# A nanobody against an integron-associated effector binding domain

The surface this nanobody covers has two parts: the exposed side of a helix, and a neighbouring patch of aromatic and aliphatic side chains from a second helix, a strand and loops. It belongs to an integron-associated effector binding protein domain-containing protein from candidate phyla bacteria.

Target sequence: MKNIISGLFVRTTNENNKASEDLGNLWGEFIQKDLKSEFGENIVSPLVYVVYTNYENDFKKGDYDVYLGFKVKEKTSDFPSIFVEEEKFQIFEFDYNSVEDIAEAWKKIWAMTDLPRKYSFDLEEYDFENKKFKIYISLK

Starting nanobody: EVQLVESGGGLVQAGESLRLSCAASGSTSKDNIYGWYRQPPGKQREGVAAITPGGNTHYAESVKGRFAISKANAKNTVYLQMNSLRPEDTAVYYCKVLSFPVEYWGQGTQVTVSS

In silico complex, binder last:
Amino acid sequence: MKNIISGLFVRTTNENNKASEDLGNLWGEFIQKDLKSEFGENIVSPLVYVVYTNYENDFKKGDYDVYLGFKVKEKTSDFPSIFVEEEKFQIFEFDYNSVEDIAEAWKKIWAMTDLPRKYSFDLEEYDFENKKFKIYISLK
Amino acid sequence: EVQLVESGGGLVQAGESLRLSCAASGSTSKDNIYGWYRQPPGKQREGVAAITPGGNTHYAESVKGRFAISKANAKNTVYLQMNSLRPEDTAVYYCKVLSFPVEYWGQGTQVTVSS
């Protein structure tokens, strides 16, 4: 089964704190639109995904694409979609209660200088019911 | 755990205004995203407005220019100012907070707009 993530899209960068503003707005739009109701039975699971891809460079410099949404059975023309191919991922699992825990998780990953990141796809996977999130880092 | 209580609903005439309040109690975060949703009679629930921790707002097209979402962080309260109300705005209005990673919903408050 292909991993299709459908939802909202923005292209952003970590430079000059642009990503902080753009991702905040993306989540605000996500809450306002109620995409879960919009997609209905097309949703594969209740998990919410953030997909980072199409990096110009790495996490320090350059633009990249962000998708925020749900795994769906079929893409629709009404919403941006991305096919996430199977990759070799290192998976990091966290318990968390705040956005600060997410930022700390990324800070830890960025400090891993020996992590052979591929920069093809990186994902955040949110399980709102169980208060867990995972970060998937694509590896060479 | 967060509890949300909506208030301010009622019966009004078309063209009038109402202000809904949603008071959050319990463990809350300054990084919450608040939203207002509504369910018109016999219809699917729909998103109305959202406000981010940074104060950026988002609205459904049907309410842009008429409704305004705001928050008072010191009171853990979010508001929906509804101006120029129309009969099609009749619905049960729900408050939602996303306190990552958990969603909390209020019980709803009825707004009825007569012509």
């Amino acid at each position: 089964m292909k991993n299709i993530i459908s939802g909202l899209f923005v292209r952003t960068t970590n430079e000059n704190n642009k990503a902080s503003e753009d991702l905040g707005n993306l989540w605000g739009e996500f809450i306002q639109k109620d995409l879960k109701s919009e997609f209905g039975e097309n949703i594969v699971s209740p998990l919410v995904y953030v997909v980072y891809t199409n990096y110009e460079n790495d996490f320090k410099k350059g633009d990249y694409d962000v998708y925020l949404g749900f795994k769906v059975k079929e893409k629709t023309s009404d919403f941006p979609s991305i096919f996430v191919e199977e990759e070799k991922f290192q998976i990091f699992e966290f318990d968390y209660n705040s956005v600060e825990d997410i930022a700390e998780a990324w800070k830890k990953i960025w400090a891993m200088t020996d992590l052979p990141r591929k920069y093809s796809f990186d994902l955040e996977e949110y399980d709102f019911e169980n208060k867990k999130f995972k970060i998937y880092i694509s590896l060479k | 755990e967060v509890q949300l209580v909506e208030s301010g609903g009622g019966l009004v005439q078309a063209g009038e205004s109402l202000r809904l309040s949603c008071a959050a109690s319990g463990s809350t975060s300054k990084d919450n995203i608040y939203g207002w949703y509504r369910q018109p009679p016999g219809k699917q629930r729909e998103g109305v407005a959202a406000i981010t921790p940074g104060g950026n707002t988002h609205y459904a097209e049907s309410v842009k220019g008429r409704f305004a979402i705001s928050k008072a962080n010191a009171k853990n309260t979010v508001y929906l100012q509804m101006n120029s109300l129309r009969p099609e705005d009749t619905a049960v209005y729900y408050c939602k907070v996303l306190s990552f990673p958990v969603e909390y919903w209020g019980q709803g408050t009825q707004v009825t707009v007569s012509s």

All structures and binding outcomes here are computed, not measured. Numbering is sequential along each chain, with no antibody scheme. Each round changes the nanobody and compares it with the reference, the best design so far.

## Round 1: A to S at position 50

The predicted outcome for A to S at position 50 is a loss. This CDR2 alanine rests against target Q32, and the serine variant has no reliable placement. The added hydroxyl may be hard to accommodate there.

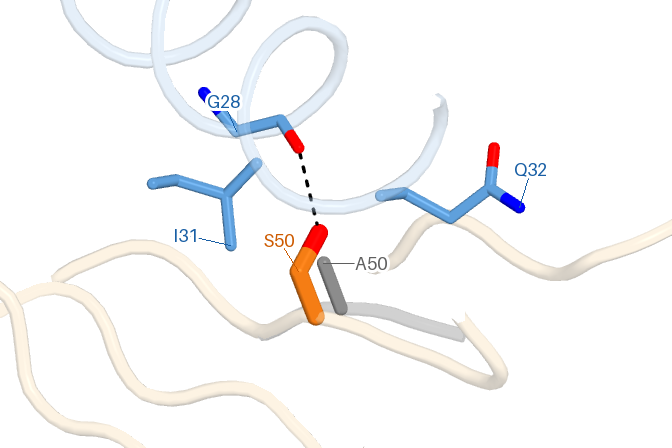
A to S at position 50 near target G28, I31 and Q32, with the old side chain gray, the new one orange and target residues blue. These views use one predicted model apiece and draw its polar contacts as dashes; some don't hold up in repeat predictions, and the text doesn't count them.

## Round 2: P to R at position 101

With P to R at position 101, modelled binding drops. The CDR3 proline lies against target Y96, F128 and K131, while arginine leaves the complex uncertain. A long, flexible cation plausibly fits poorly beside a lysine.

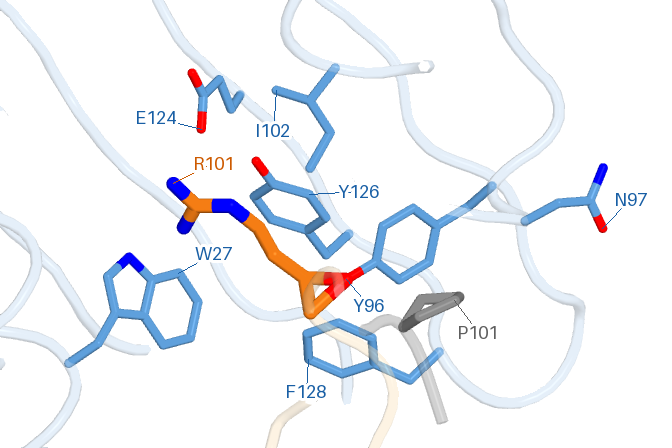
P to R at position 101, with target Y96, Y126 and F128.

## Round 3: F to I at position 100

If you change F to I at position 100, predicted binding stays about level. The CDR3 phenylalanine touches target W27, Y96, V99, I102, Y126 and F128. Isoleucine keeps W27, I102 and Y126 and adds a backbone hydrogen bond to Y96, so an aliphatic group seems adequate. The reference is unchanged.

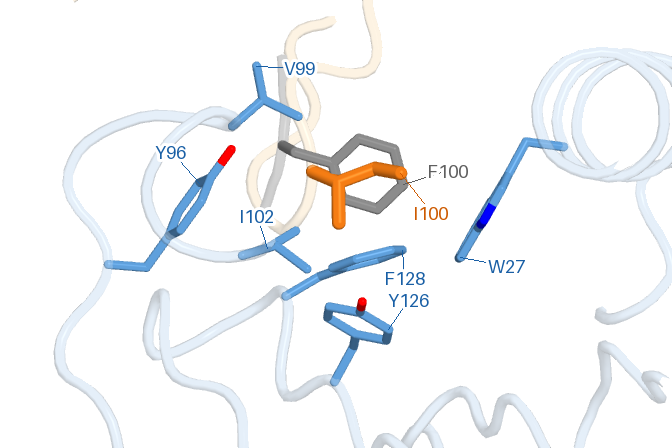
F to I at position 100, among target W27, Y96, I102 and Y126.

## Round 4: I to W at position 33

For I to W at position 33, computed binding improves. In CDR1, tryptophan keeps isoleucine's contacts with target W27 and I31 and also reaches V99, probably burying more nonpolar surface. Binder D31 also loses its like-charge approach to target E100, though hydrogen bonds from binder G47 and H58 disappear. This becomes the reference.

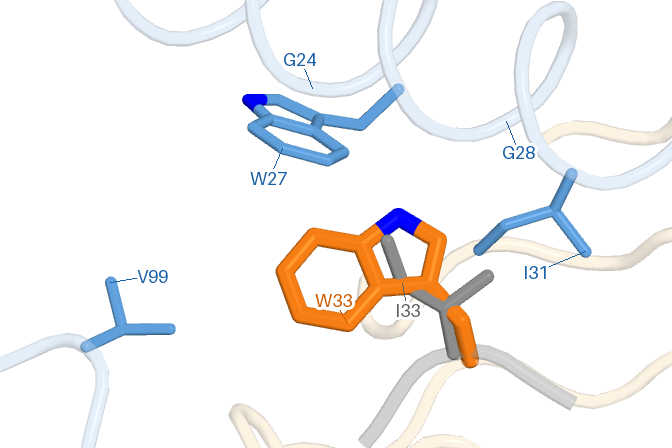
I to W at position 33, with target W27, I31 and V99.

## Round 5: A to H at position 50

When A to H at position 50 is applied, binding should weaken sharply. Alanine now touches target I31 and Q32, and histidine yields no trustworthy complex. There is probably too little room for a ring.

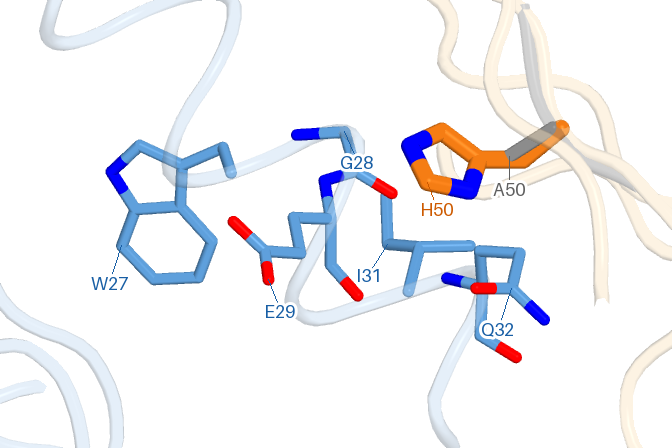
A to H at position 50, laid onto the earlier pose near target I31 and Q32.

## Round 6: T to S at position 52, N to H at position 56

Together, T to S at position 52 and N to H at position 56 give a large predicted loss. In CDR2, T52 only grazes the target helix, whereas N56 hydrogen-bonds to target N25. The variant's placement is uncertain. Losing that bond could matter, but the substitutions cannot be separated.

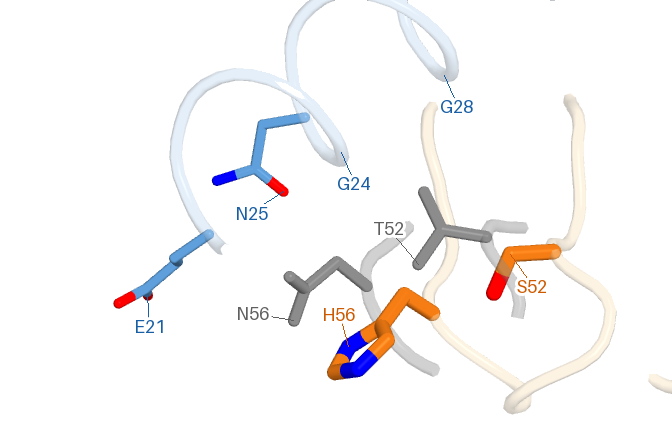
T to S at position 52 and N to H at position 56, near target G24, N25 and G28.

## Round 7: P to D at position 101

With P to D at position 101, modelled binding falls. Proline sits against target Y96 and F128, and aspartate gives no dependable arrangement. Both charges have now fared poorly, perhaps because the proline ring itself matters.

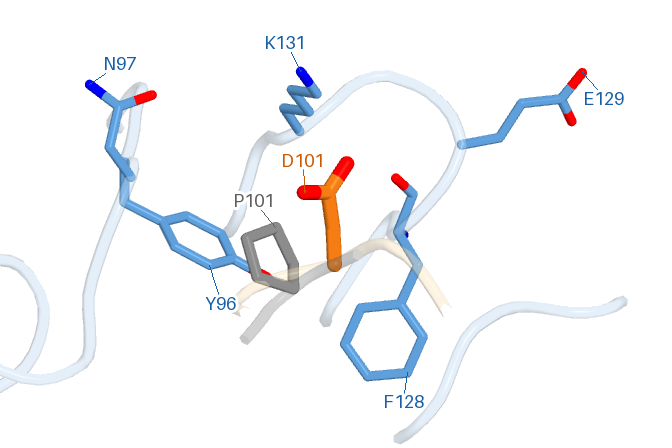
P to D at position 101, laid onto the earlier pose near target Y96 and F128.

## Round 8: P to I at position 101

Change P to I at position 101, and predicted binding goes down steeply. Isoleucine could in principle cover target Y96 and F128, yet no convincing complex emerges. I suspect proline's restraint on the backbone helps shape CDR3.

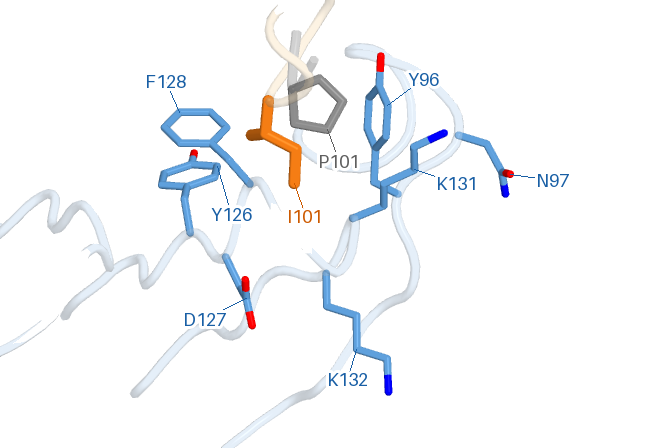
P to I at position 101, with target Y96, F128 and K131.

## Round 9: A to N at position 50

For A to N at position 50, computed binding suffers badly. Alanine's snug contact with target I31 and Q32 gives way to an unresolved placement. Serine, histidine and asparagine are all larger and more polar, so either property could be responsible.

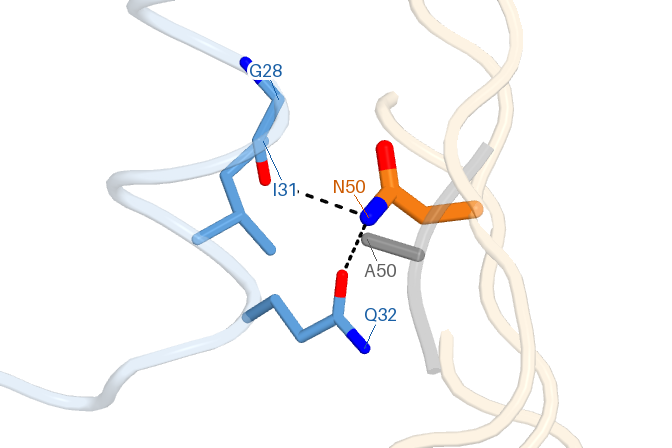
A to N at position 50, with target G28, I31 and Q32.

## Round 10: P to V at position 101, V to W at position 102

When P to V at position 101 and V to W at position 102 are combined, binding should weaken greatly. Binder P101 touches target Y96 and F128, and binder V102 touches K131; the variant cannot be placed reliably. This fits the other proline replacements, though tryptophan's bulk may contribute.

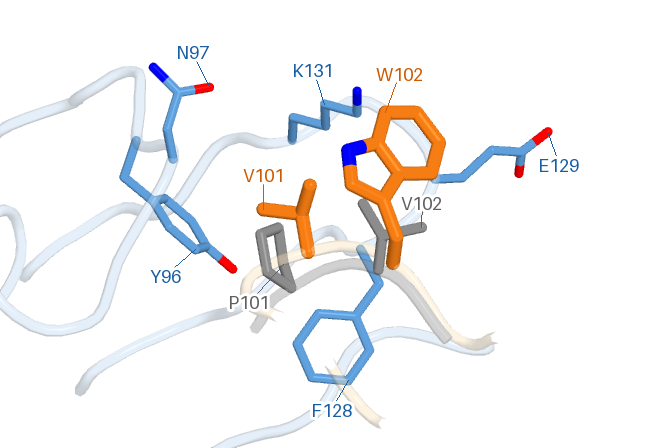
P to V at position 101 and V to W at position 102, laid onto the earlier pose near target Y96, F128 and K131.

## Round 11: L to D at position 98, F to Y at position 100

The predicted outcome for L to D at position 98 with F to Y at position 100 is a large loss. Binder L98 covers target I31, and F100 meets W27, Y96, I102 and Y126. The variant has no settled position. Both substitutions bring polar groups to a greasy surface, and either could be costly.

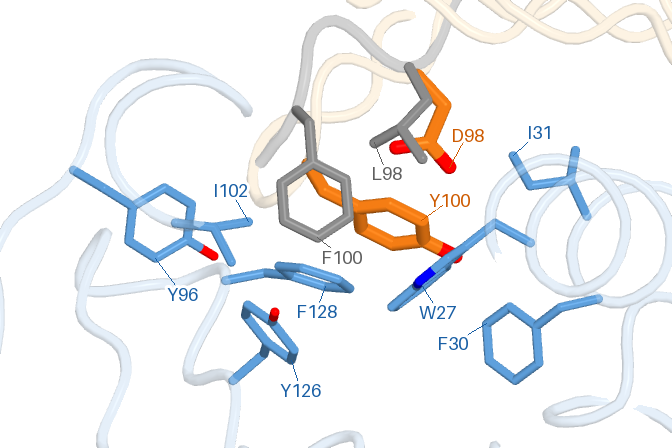
L to D at position 98 and F to Y at position 100, laid onto the earlier pose near target W27, I31 and Y126.

## Round 12: H to F at position 58

With H to F at position 58, modelled binding rises markedly. Both rings in this CDR2 position lie over target N25, G28, E29 and Q32, so the contacts alone do not explain it. Phenylalanine may be easier to bury over the flat spot at G28. This becomes the reference.

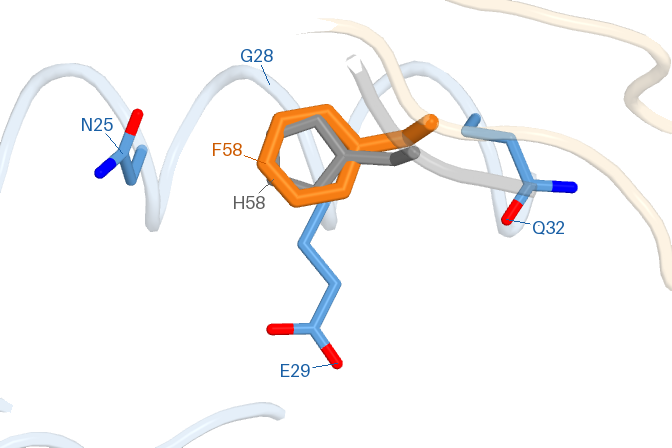
H to F at position 58, with target N25, G28, E29 and Q32.

## Round 13: Y to L at position 34

If you change Y to L at position 34, predicted binding goes down. Either CDR1 side chain only brushes target I31, but binder K96 loses its contact with that residue. The tyrosine may support its neighbours.

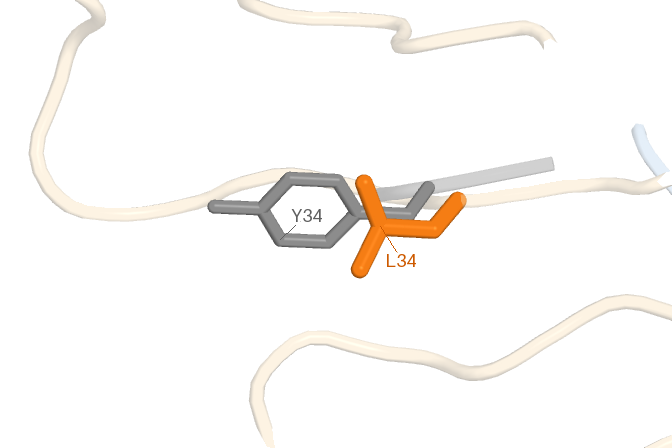
Y to L at position 34, with no target residue close enough to draw.

## Round 14: F to L at position 100, E to K at position 103

For F to L at position 100 with E to K at position 103, computed binding suffers heavily. Binder F100 touches target W27 and Y126, and E103 touches F128. Neither replacement holds a consistent contact, the nanobody shifts, and binder P101 and V102 lose contacts too. The cause could be either substitution.

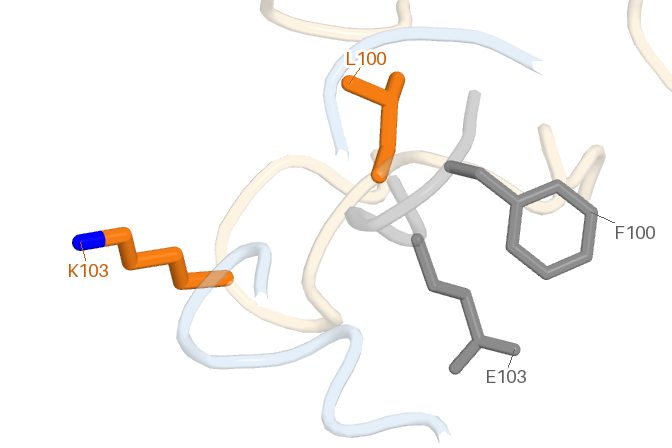
F to L at position 100 and E to K at position 103, with the old binder laid onto the new pose and no target residue close enough to draw.

## Round 15: L to W at position 98

When L to W at position 98 is applied, binding should weaken substantially. Tryptophan meets the same target residues as leucine: W27, I31 and F128. Nearby contacts rearrange, with binder K96 leaving target I31 and V102 leaving K131, so its bulk may distort CDR3.

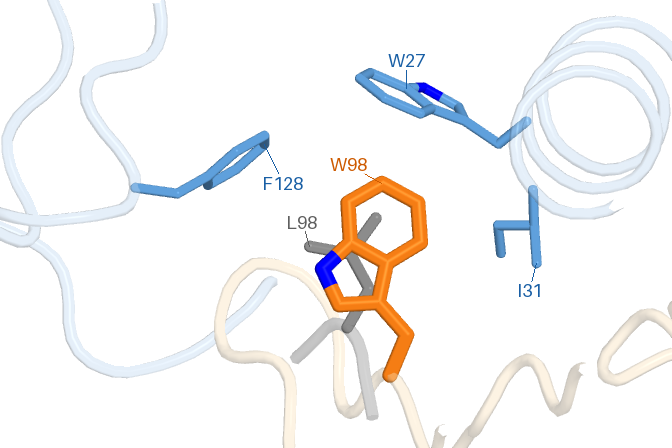
L to W at position 98, with target W27, I31 and F128.

## Round 16: K to L at position 96, V to A at position 102

The predicted outcome for K to L at position 96 with V to A at position 102 is a gain. Leucine keeps lysine's contact with target I31 without the charge, which plausibly suits that nonpolar partner. Alanine keeps target K131 but gives up Y96, which binder F100 now touches. Neither substitution is isolated, and both enter the reference.

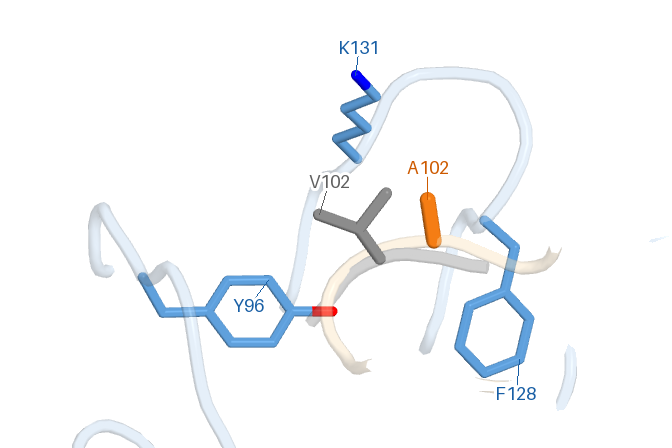
V to A at position 102, with target Y96, F128 and K131.

## Round 17: F to H at position 100

With F to H at position 100, modelled binding drops steeply. Phenylalanine sits among target W27, Y96, S98, V99, I102, Y126 and F128, whereas histidine only skims K131. The polar ring appears unsuited to this hydrophobic patch.

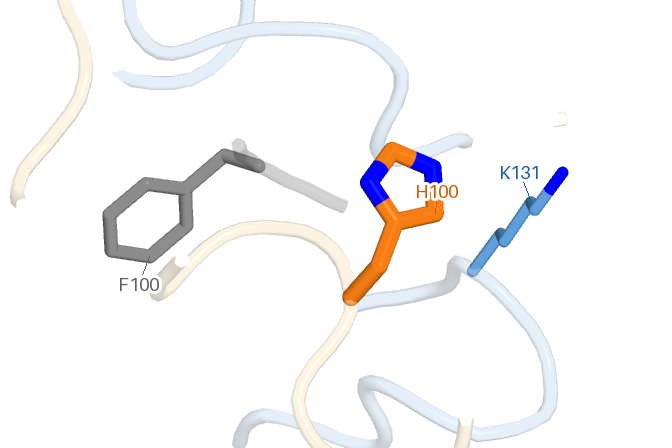
F to H at position 100, with the old binder laid onto the new pose near target K131.

## Round 18: F to L at position 100

Change F to L at position 100 alone, and predicted binding holds roughly steady. Leucine retains target W27, I102, Y126 and F128 and adds a main-chain hydrogen bond with I102. This casts suspicion on the lysine in round 14, although the reference differed then. Phenylalanine stays.

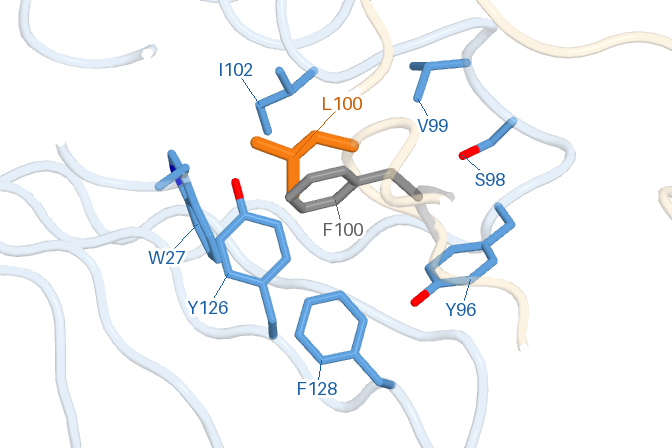
F to L at position 100, among target W27, I102, Y126 and F128.

## What the target wants

The best design comes from round 16 and carries W33, F58, L96 and A102. Its modelled interface is confident, and its predicted binding is far better than the starting nanobody's.

Final nanobody: EVQLVESGGGLVQAGESLRLSCAASGSTSKDNWYGWYRQPPGKQREGVAAITPGGNTFYAESVKGRFAISKANAKNTVYLQMNSLRPEDTAVYYCLVLSFPAEYWGQGTQVTVSS

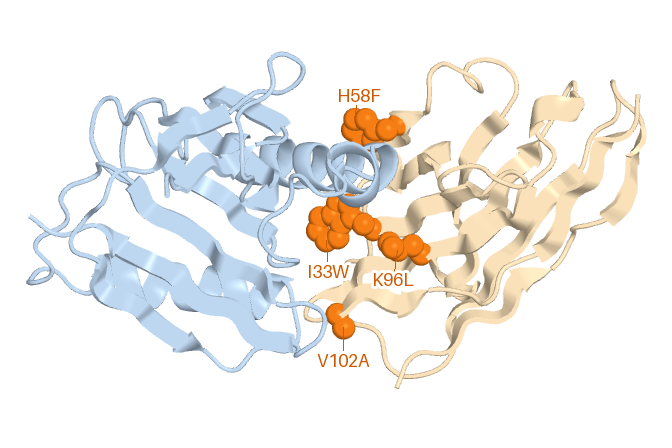
The final complex, with the target pale blue, the binder pale orange and side chains that differ from the start as orange spheres.

The predictions favor nonpolar cover around target W27 and I31: tryptophan at binder position 33, leucine at 98, and leucine at 96, tested only alongside alanine at 102. They prefer phenylalanine at 58 over target G28, and a hydrophobic side chain at 100, where phenylalanine, isoleucine and leucine perform similarly.

Polar contacts complete the modelled interface. Binder N56 hydrogen-bonds to target N25. In the framework, binder Y37 bonds to the backbone of target I31, and R45 forms a salt bridge with target D34, though neither was varied.

The predictions also favor keeping binder Y34, A50 and P101. They argue against larger polar groups at 50, tryptophan at 98 and histidine at 100.